# Antibody mutations against a CBS domain-containing protein

Target, a CBS domain-containing protein: MNLLTDNEKISAAEDVQDLILASGQEAVLLRSQPGERLYGSDDATYEEVGPFPLEFVETPPEDLSNKIDAVACVLPDMDIRQEDHIRSEADEFRVQTIEDERLFGVVTHKVLKLVRLHGS

Starting antibody Fv, with heavy (HC) and light (LC) chains each numbered sequentially: VH: EVQLVESGAEVKKPGSSVKVSCKASGYSFSNNYIHWVRQAPGQGLEWMGGIVAGINLIYYAQKFQGRVTITADESTSTAYMELSSLRSEDTAVYYCARRGDGRRYALLVWGQGTTVTVSS VL: QSALTQPASVSGSLGQSVTISCTGTSSDIGNLKYVSWYQQHPGKAPNLMIYETTRASGVSNRFSGSKSGNTASLTISGLQAEDEADYYCSSSTKFPELVFGGGTKLTVL

Computed backbone of the complex, before any changes:
Amino acid sequence: MNLLTDNEKISAAEDVQDLILASGQEAVLLRSQPGERLYGSDDATYEEVGPFPLEFVETPPEDLSNKIDAVACVLPDMDIRQEDHIRSEADEFRVQTIEDERLFGVVTHKVLKLVRLHGS
Amino acid sequence: EVQLVESGAEVKKPGSSVKVSCKASGYSFSNNYIHWVRQAPGQGLEWMGGIVAGINLIYYAQKFQGRVTITADESTSTAYMELSSLRSEDTAVYYCARRGDGRRYALLVWGQGTTVTVSS
Amino acid sequence: QSALTQPASVSGSLGQSVTISCTGTSSDIGNLKYVSWYQQHPGKAPNLMIYETTRASGVSNRFSGSKSGNTASLTISGLQAEDEADYYCSSSTKFPELVFGGGTKLTVL
């Protein structure tokens, strides 16, 4: 049985979110516009959205084995989608998977598994 | 040209709520921050919070946490700020403002302001 | 209470120069990142004058901004009657939070 109060669970989630914000890292989201993509081409038109806070973390060994180049944590309510790209500094990534992380049943953040784009 | 047009002046009683709207035109609404700033009579500017609608990121100043709710409707390009449990100290002009591109913390475009009067 | 300190008022004569200071507190030393300056005439919304070290589009070169340590400064040279207004500095504490100074009333004599 979980003995934490609802307020203690919320406070734990807020602490995780405060760490993401305190990292000082941010990125710009690149989102594809409907109907602007050239047929059969990688030249889709992307709009910049944000910036938004994120924290890059150590990529777990199993993710490296699955060709994941980076792992980042973002705020839990962020509307980020698998079709989105992320640009941080000189690096650009495609969002491969998006997973909610929970403590005691409360979503604390999203974990993004990212694949580096090499076409630049 | 980007414009922000706010809803009309309001007179409210203590304990009630007010919801101010901010309609954007002439530029993409969803891709950049809309901030809320208030100014009590004869006082300075005070940041309340902000939103990036396209990725559902919402931030509140700690002073207003629990009383303020910021939302957006992308279909009408309108942001909203609702302040609950009004007190006489909440009498102020409420501005919405949009961040400039590449100017992370600079508020380039301002609404005309909405006067909210809380009288007992 | 503001985390950025500005003098309550400054004054200068037509054609003179004035400087308005904006100082972060010791607990907010990083608060002066991306400092911006706003001008506000009575009854109107604030207007962006300076962001970082750059003047906003259409702002006279009589306005300049600088920063040293925990203090940012707005200098207005060649004072004109229309410069009489309230001036606010702003900075961040944490992305994307904003903080404003308490404001400075400039009187042109």

All structures and changes in binding described here are computed predictions, and none has been confirmed by measurement.

## Round 1

How does HC I55→R/N56→H compare with the starting design?

Prediction: It scores far below the start, which remains the working design. HC I55 sits against hydrophobic target residues L29, V49, F52 and M78, while HC N56 hydrogen-bonds to the backbone of target D77. The variant cannot be placed reliably. A charged arginine probably suits that greasy patch poorly, though the histidine may also contribute.

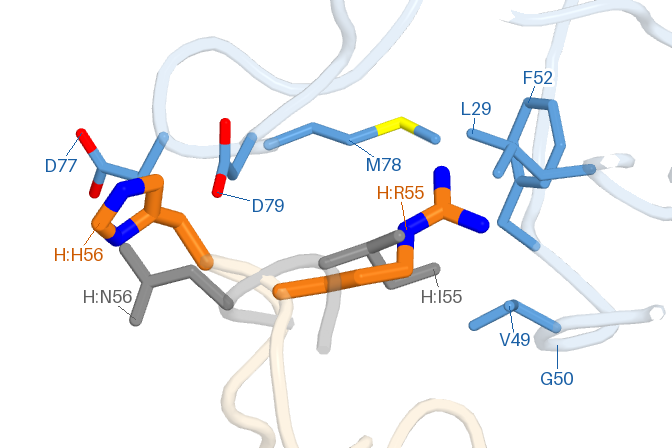
HC I55→R/N56→H laid onto the earlier pose near target L29, V49, F52, D77 and M78, with old side chains gray, new ones orange and target residues blue. Dashes in these pictures mark polar contacts in a single prediction; the text goes by what most predictions agree on, which may be fewer bonds.

## Round 2

What does HC N31→R/V52→H do?

Prediction: It scores about level with the working design and is not kept. HC N31 hydrogen-bonds to target E47 and the G50 backbone, whereas arginine bonds to the E48 backbone. HC H52 meets target V49 more fully than valine did, but HC I55 loses its contact there. The gains and losses may cancel.

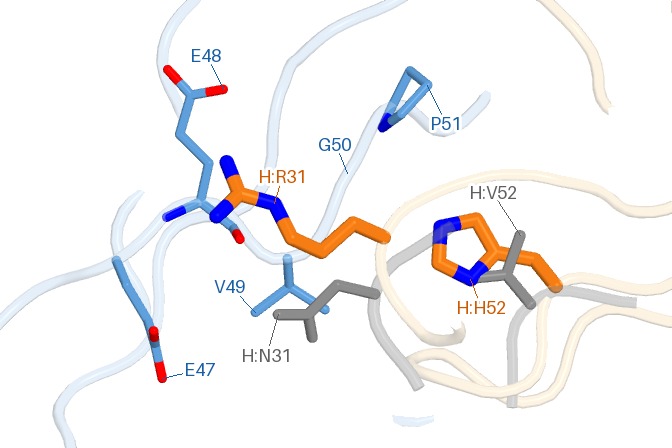
HC N31→R/V52→H beside target E47, E48, V49 and G50.

## Round 3

How does HC S30→W/N32→H/I55→T with LC F95→G fare?

Prediction: This set underperforms severely in silico and is dropped. No dependable pose emerges. HC S30 and N32 had little contact to lose, but threonine offers less hydrophobic surface at HC 55, and glycine removes the LC F95 ring that lay against target E26, P51, F52 and P53. Either loss could matter, though neither is isolated.

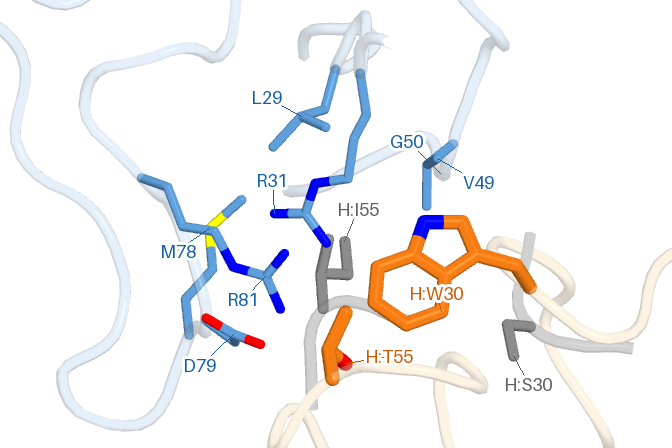
HC I55→T/S30→W laid onto the earlier pose near target L29, R31, V49 and M78.

## Round 4

What follows from HC R104→F?

Prediction: It outperforms the working design in silico and is carried forward. The arginine, in CDR-H3, formed a salt bridge with target E26, while phenylalanine makes no lasting target contact. Elsewhere, HC Y59 now meets target P53, and HC Y105 meets target P51. The benefit may be indirect, through better seating of these tyrosines against the prolines.

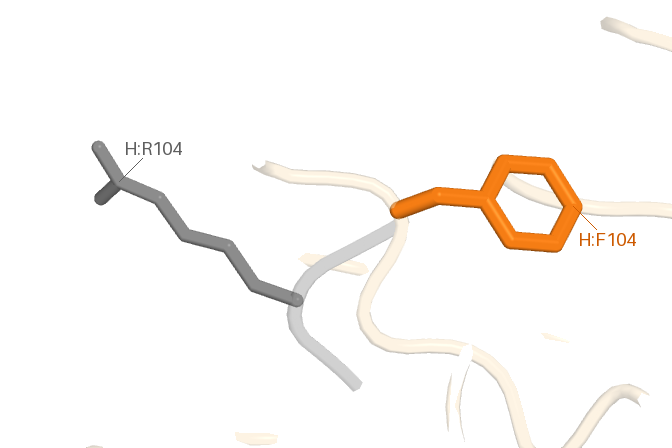
HC R104→F, with the old binder laid onto the new pose and no target residue close enough to draw.

## Round 5

Where does HC S30→M/G54→T/I55→N/N56→Y rank?

Prediction: It scores far below the working design, which stands. The variant's placement is uncertain. Previously, the HC G54 backbone hydrogen-bonded to target R31, HC I55 covered the hydrophobic patch, and HC N56 bonded to target D77. A polar side chain at HC 55 with bulkier neighbours plausibly disrupts this CDR-H2 fit.

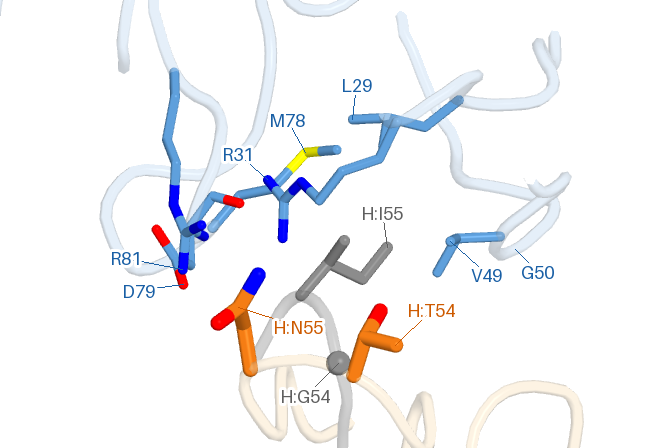
HC I55→N/G54→T laid onto the earlier pose near target L29, R31, V49 and M78.

## Round 6

What happens with HC N31→F/V52→L/N56→L/R103→H?

Prediction: The combination underperforms by a wide margin in silico and is set aside. Its contacts cannot be modelled with confidence. Phenylalanine and leucine cannot reproduce the side-chain hydrogen bonds from HC N31 to target E47 and HC N56 to target D77. Mostly neutral histidine is also unlikely to preserve HC R103's salt bridge with target E26. The individual costs are unknown.

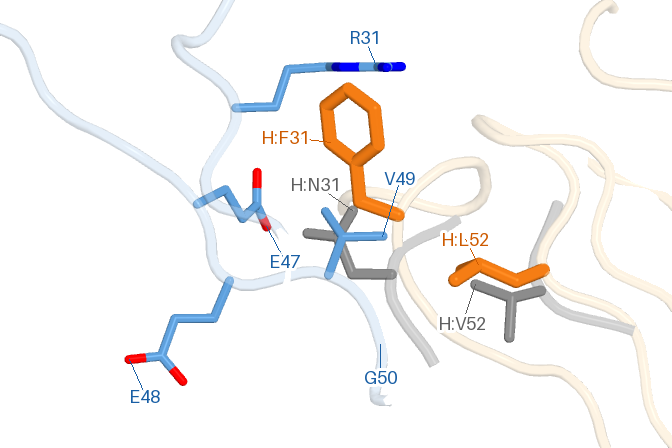
HC N31→F/V52→L near target E47, V49 and G50.

## Round 7

How does HC S28→T/I55→L perform?

Prediction: The pair scores above the working design, and both mutations are kept. HC T28 only grazes target E47, as serine did. HC L55 retains isoleucine's hydrophobic partners and its backbone hydrogen bond with target D79. Further away, LC Y34 gains a hydrogen bond to target E26 and LC P96 meets target P53, while HC L57 leaves target F52. Leucine's different branching may adjust the fit, but neither mutation is tested alone.

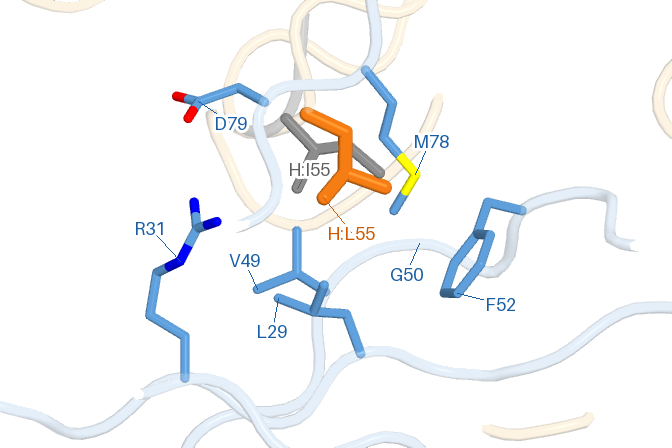
HC I55→L among target L29, V49, F52, M78 and D79.

## Round 8

What is the effect of HC F104→R?

Prediction: The reversal underperforms in silico, so phenylalanine stays. Neither side chain holds a stable target contact here. With arginine, however, HC Y59 loses target L75, and HC Y105 loses target E26 and P51. As in round 4, HC 104 appears to act through other binder residues.

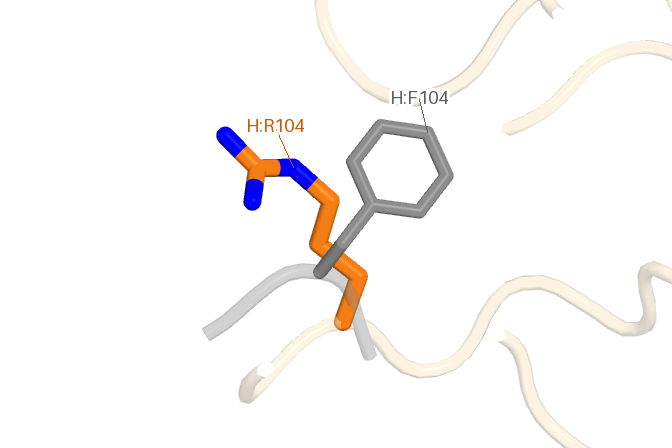
HC F104→R, with no target residue near enough to draw.

## Round 9

How does LC E97→Q compare?

Prediction: It roughly ties with the working design and is not adopted. Glutamate and glutamine both just brush target L21, suggesting that the charge at this CDR-L3 position matters little.

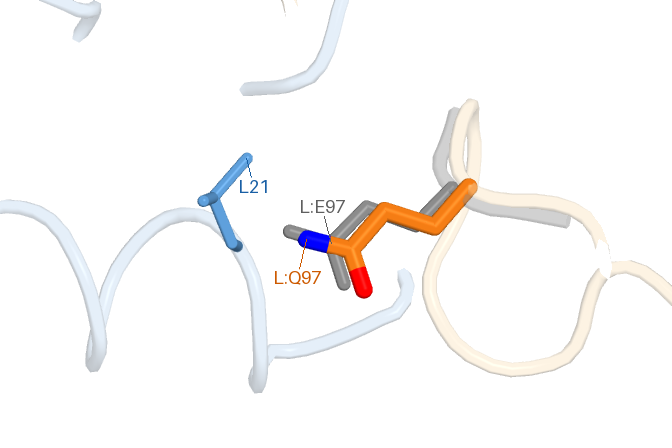
LC E97→Q beside target L21.

## Round 10

What does HC S30→Y/N31→L/L55→I with LC K33→S do?

Prediction: It scores far below the working design and is discarded. No trustworthy pose is found. Leucine cannot make HC N31's hydrogen bond to target E47, and serine may be too short to replace LC K33's bond to the target G24 backbone. Tyrosine adds bulk near target V49. Isoleucine at HC 55 was compatible with the starting pose, so it seems unlikely to explain the whole drop.

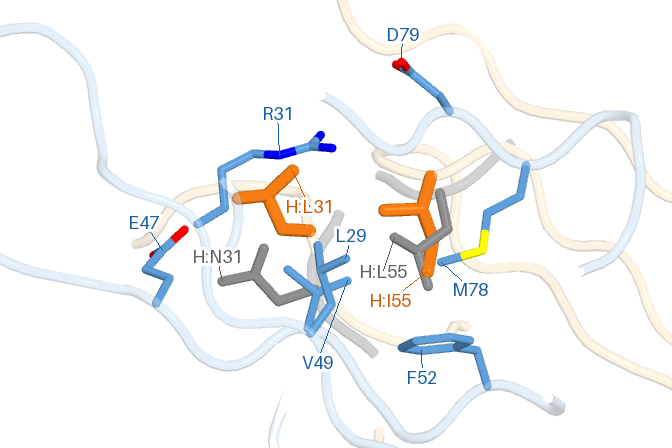
HC L55→I/N31→L near target L29, E47, V49, F52 and M78.

## Round 11

Where does HC F104→R with LC P96→G rank?

Prediction: This pair underperforms in silico, leaving the working design unchanged. Glycine gives up LC P96's contact with target P53, and HC R104 finds no steady partner. The pose shifts, with HC S30 taking over hydrogen bonds to target E47 and G50 from HC N31. Since the arginine alone was unfavorable in round 8, the glycine need not be responsible.

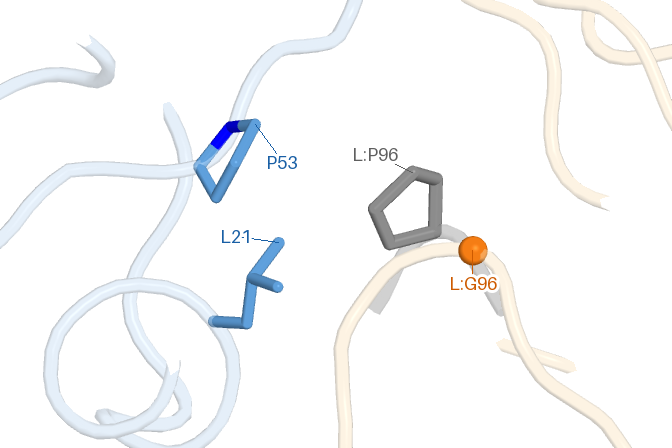
LC P96→G near target L21 and P53.

## Round 12

How does HC N32→Y/V52→L with LC P96→G/E97→Q fare?

Prediction: It outperforms the working design in silico and replaces it. HC L52 rests against target V49 and G50, which the shorter valine scarcely reached. The other new residues have no persistent target contact. HC T28 gains a hydrogen bond to target E47 and HC R99 meets target P51, although HC Y105 loses target E26 and P51. Fuller packing at HC 52 may contribute, but it is not isolated, and the same leucine did not rescue round 6.

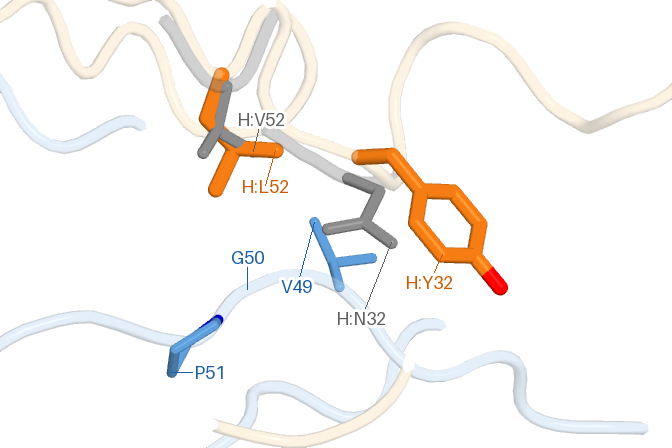
HC V52→L/N32→Y beside target V49, G50 and P51.

## Round 13

What follows from HC L55→F/R103→F?

Prediction: The variant scores far below the working design and is not kept. HC F55 still covers the hydrophobic patch, and HC F103 lies against target E26, A27, V28 and P51. However, CDR-H2 loses its hydrogen bonds to target R31 and D77 and its contact with L75, while HC D101 approaches the like-charged target E48. The rings may gain packing at the expense of the surrounding fit.

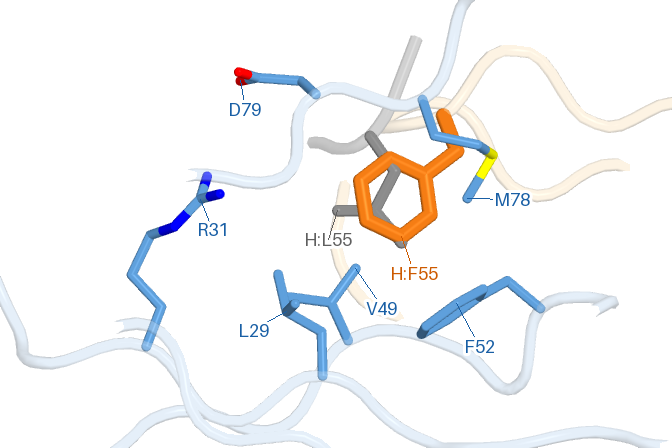
HC L55→F among target L29, V49, F52, M78 and D79.

## Round 14

What happens with HC Y33→S/G54→Y?

Prediction: It underperforms in silico, so the working design stands. Serine loses HC Y33's packing against target G50 and P51 and its hydrogen bond to the P51 backbone. HC Y54 leans on target R31 and V49 and bonds to Q33, replacing glycine's backbone bond to R31. These new contacts apparently do not repay the losses.

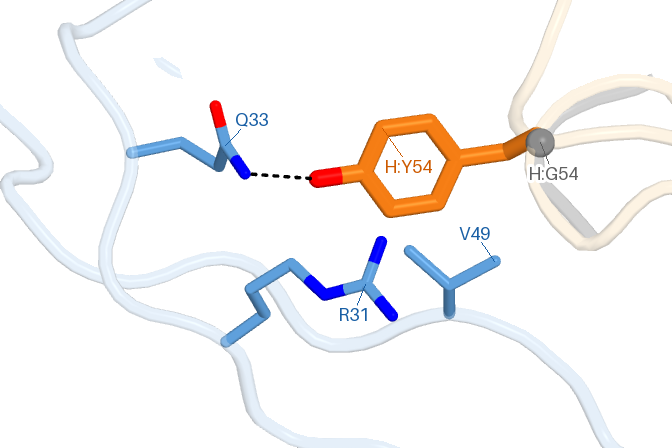
HC G54→Y near target R31, Q33 and V49.

## The final design

The best design comes from round 12 and scores far above the start, with a confidently modelled interface. It carries HC S28→T/N32→Y/V52→L/I55→L/R104→F and LC P96→G/E97→Q.

Final sequence: VH: EVQLVESGAEVKKPGSSVKVSCKASGYTFSNYYIHWVRQAPGQGLEWMGGILAGLNLIYYAQKFQGRVTITADESTSTAYMELSSLRSEDTAVYYCARRGDGRFYALLVWGQGTTVTVSS VL: QSALTQPASVSGSLGQSVTISCTGTSSDIGNLKYVSWYQQHPGKAPNLMIYETTRASGVSNRFSGSKSGNTASLTISGLQAEDEADYYCSSSTKFGQLVFGGGTKLTVL

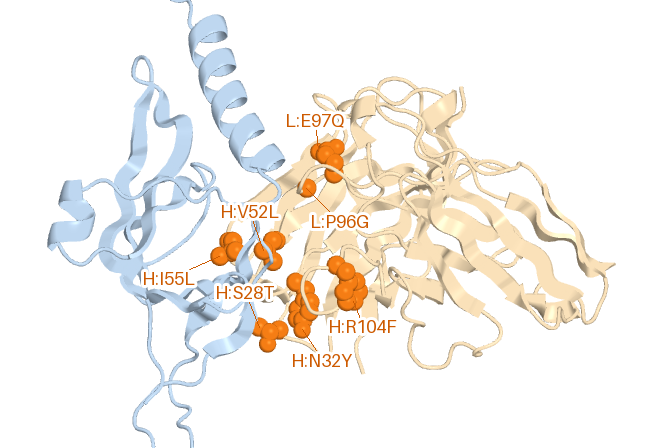
The whole final complex, with the target pale blue, the binder pale orange and side chains that differ from the start as orange spheres.

## What this target wants from a binder

The predictions favor aliphatic side chains in CDR-H2: HC L55 against target L29, V49, F52 and M78, flanked by HC L52 on V49 and G50 and HC L57 on L75 and M78. Aromatic HC Y33 and LC F95 cover the target's G50 to P53 loop. At HC 104, phenylalanine is preferred to arginine, apparently indirectly.

Around this core, the favored design keeps polar partners: HC T28 and N31 for target E47, the HC G54 backbone for target R31, HC N56 for target D77, LC Y34 for target E26, and LC K94 for target D18.

The predictions disfavor charged, polar or aromatic residues at HC 55, replacing HC G54 or N56, hydrophobic residues at HC 31, and removing the rings of HC Y33 or LC F95. Each of these cautions rests on combined mutations, so the cost at any one position remains an inference.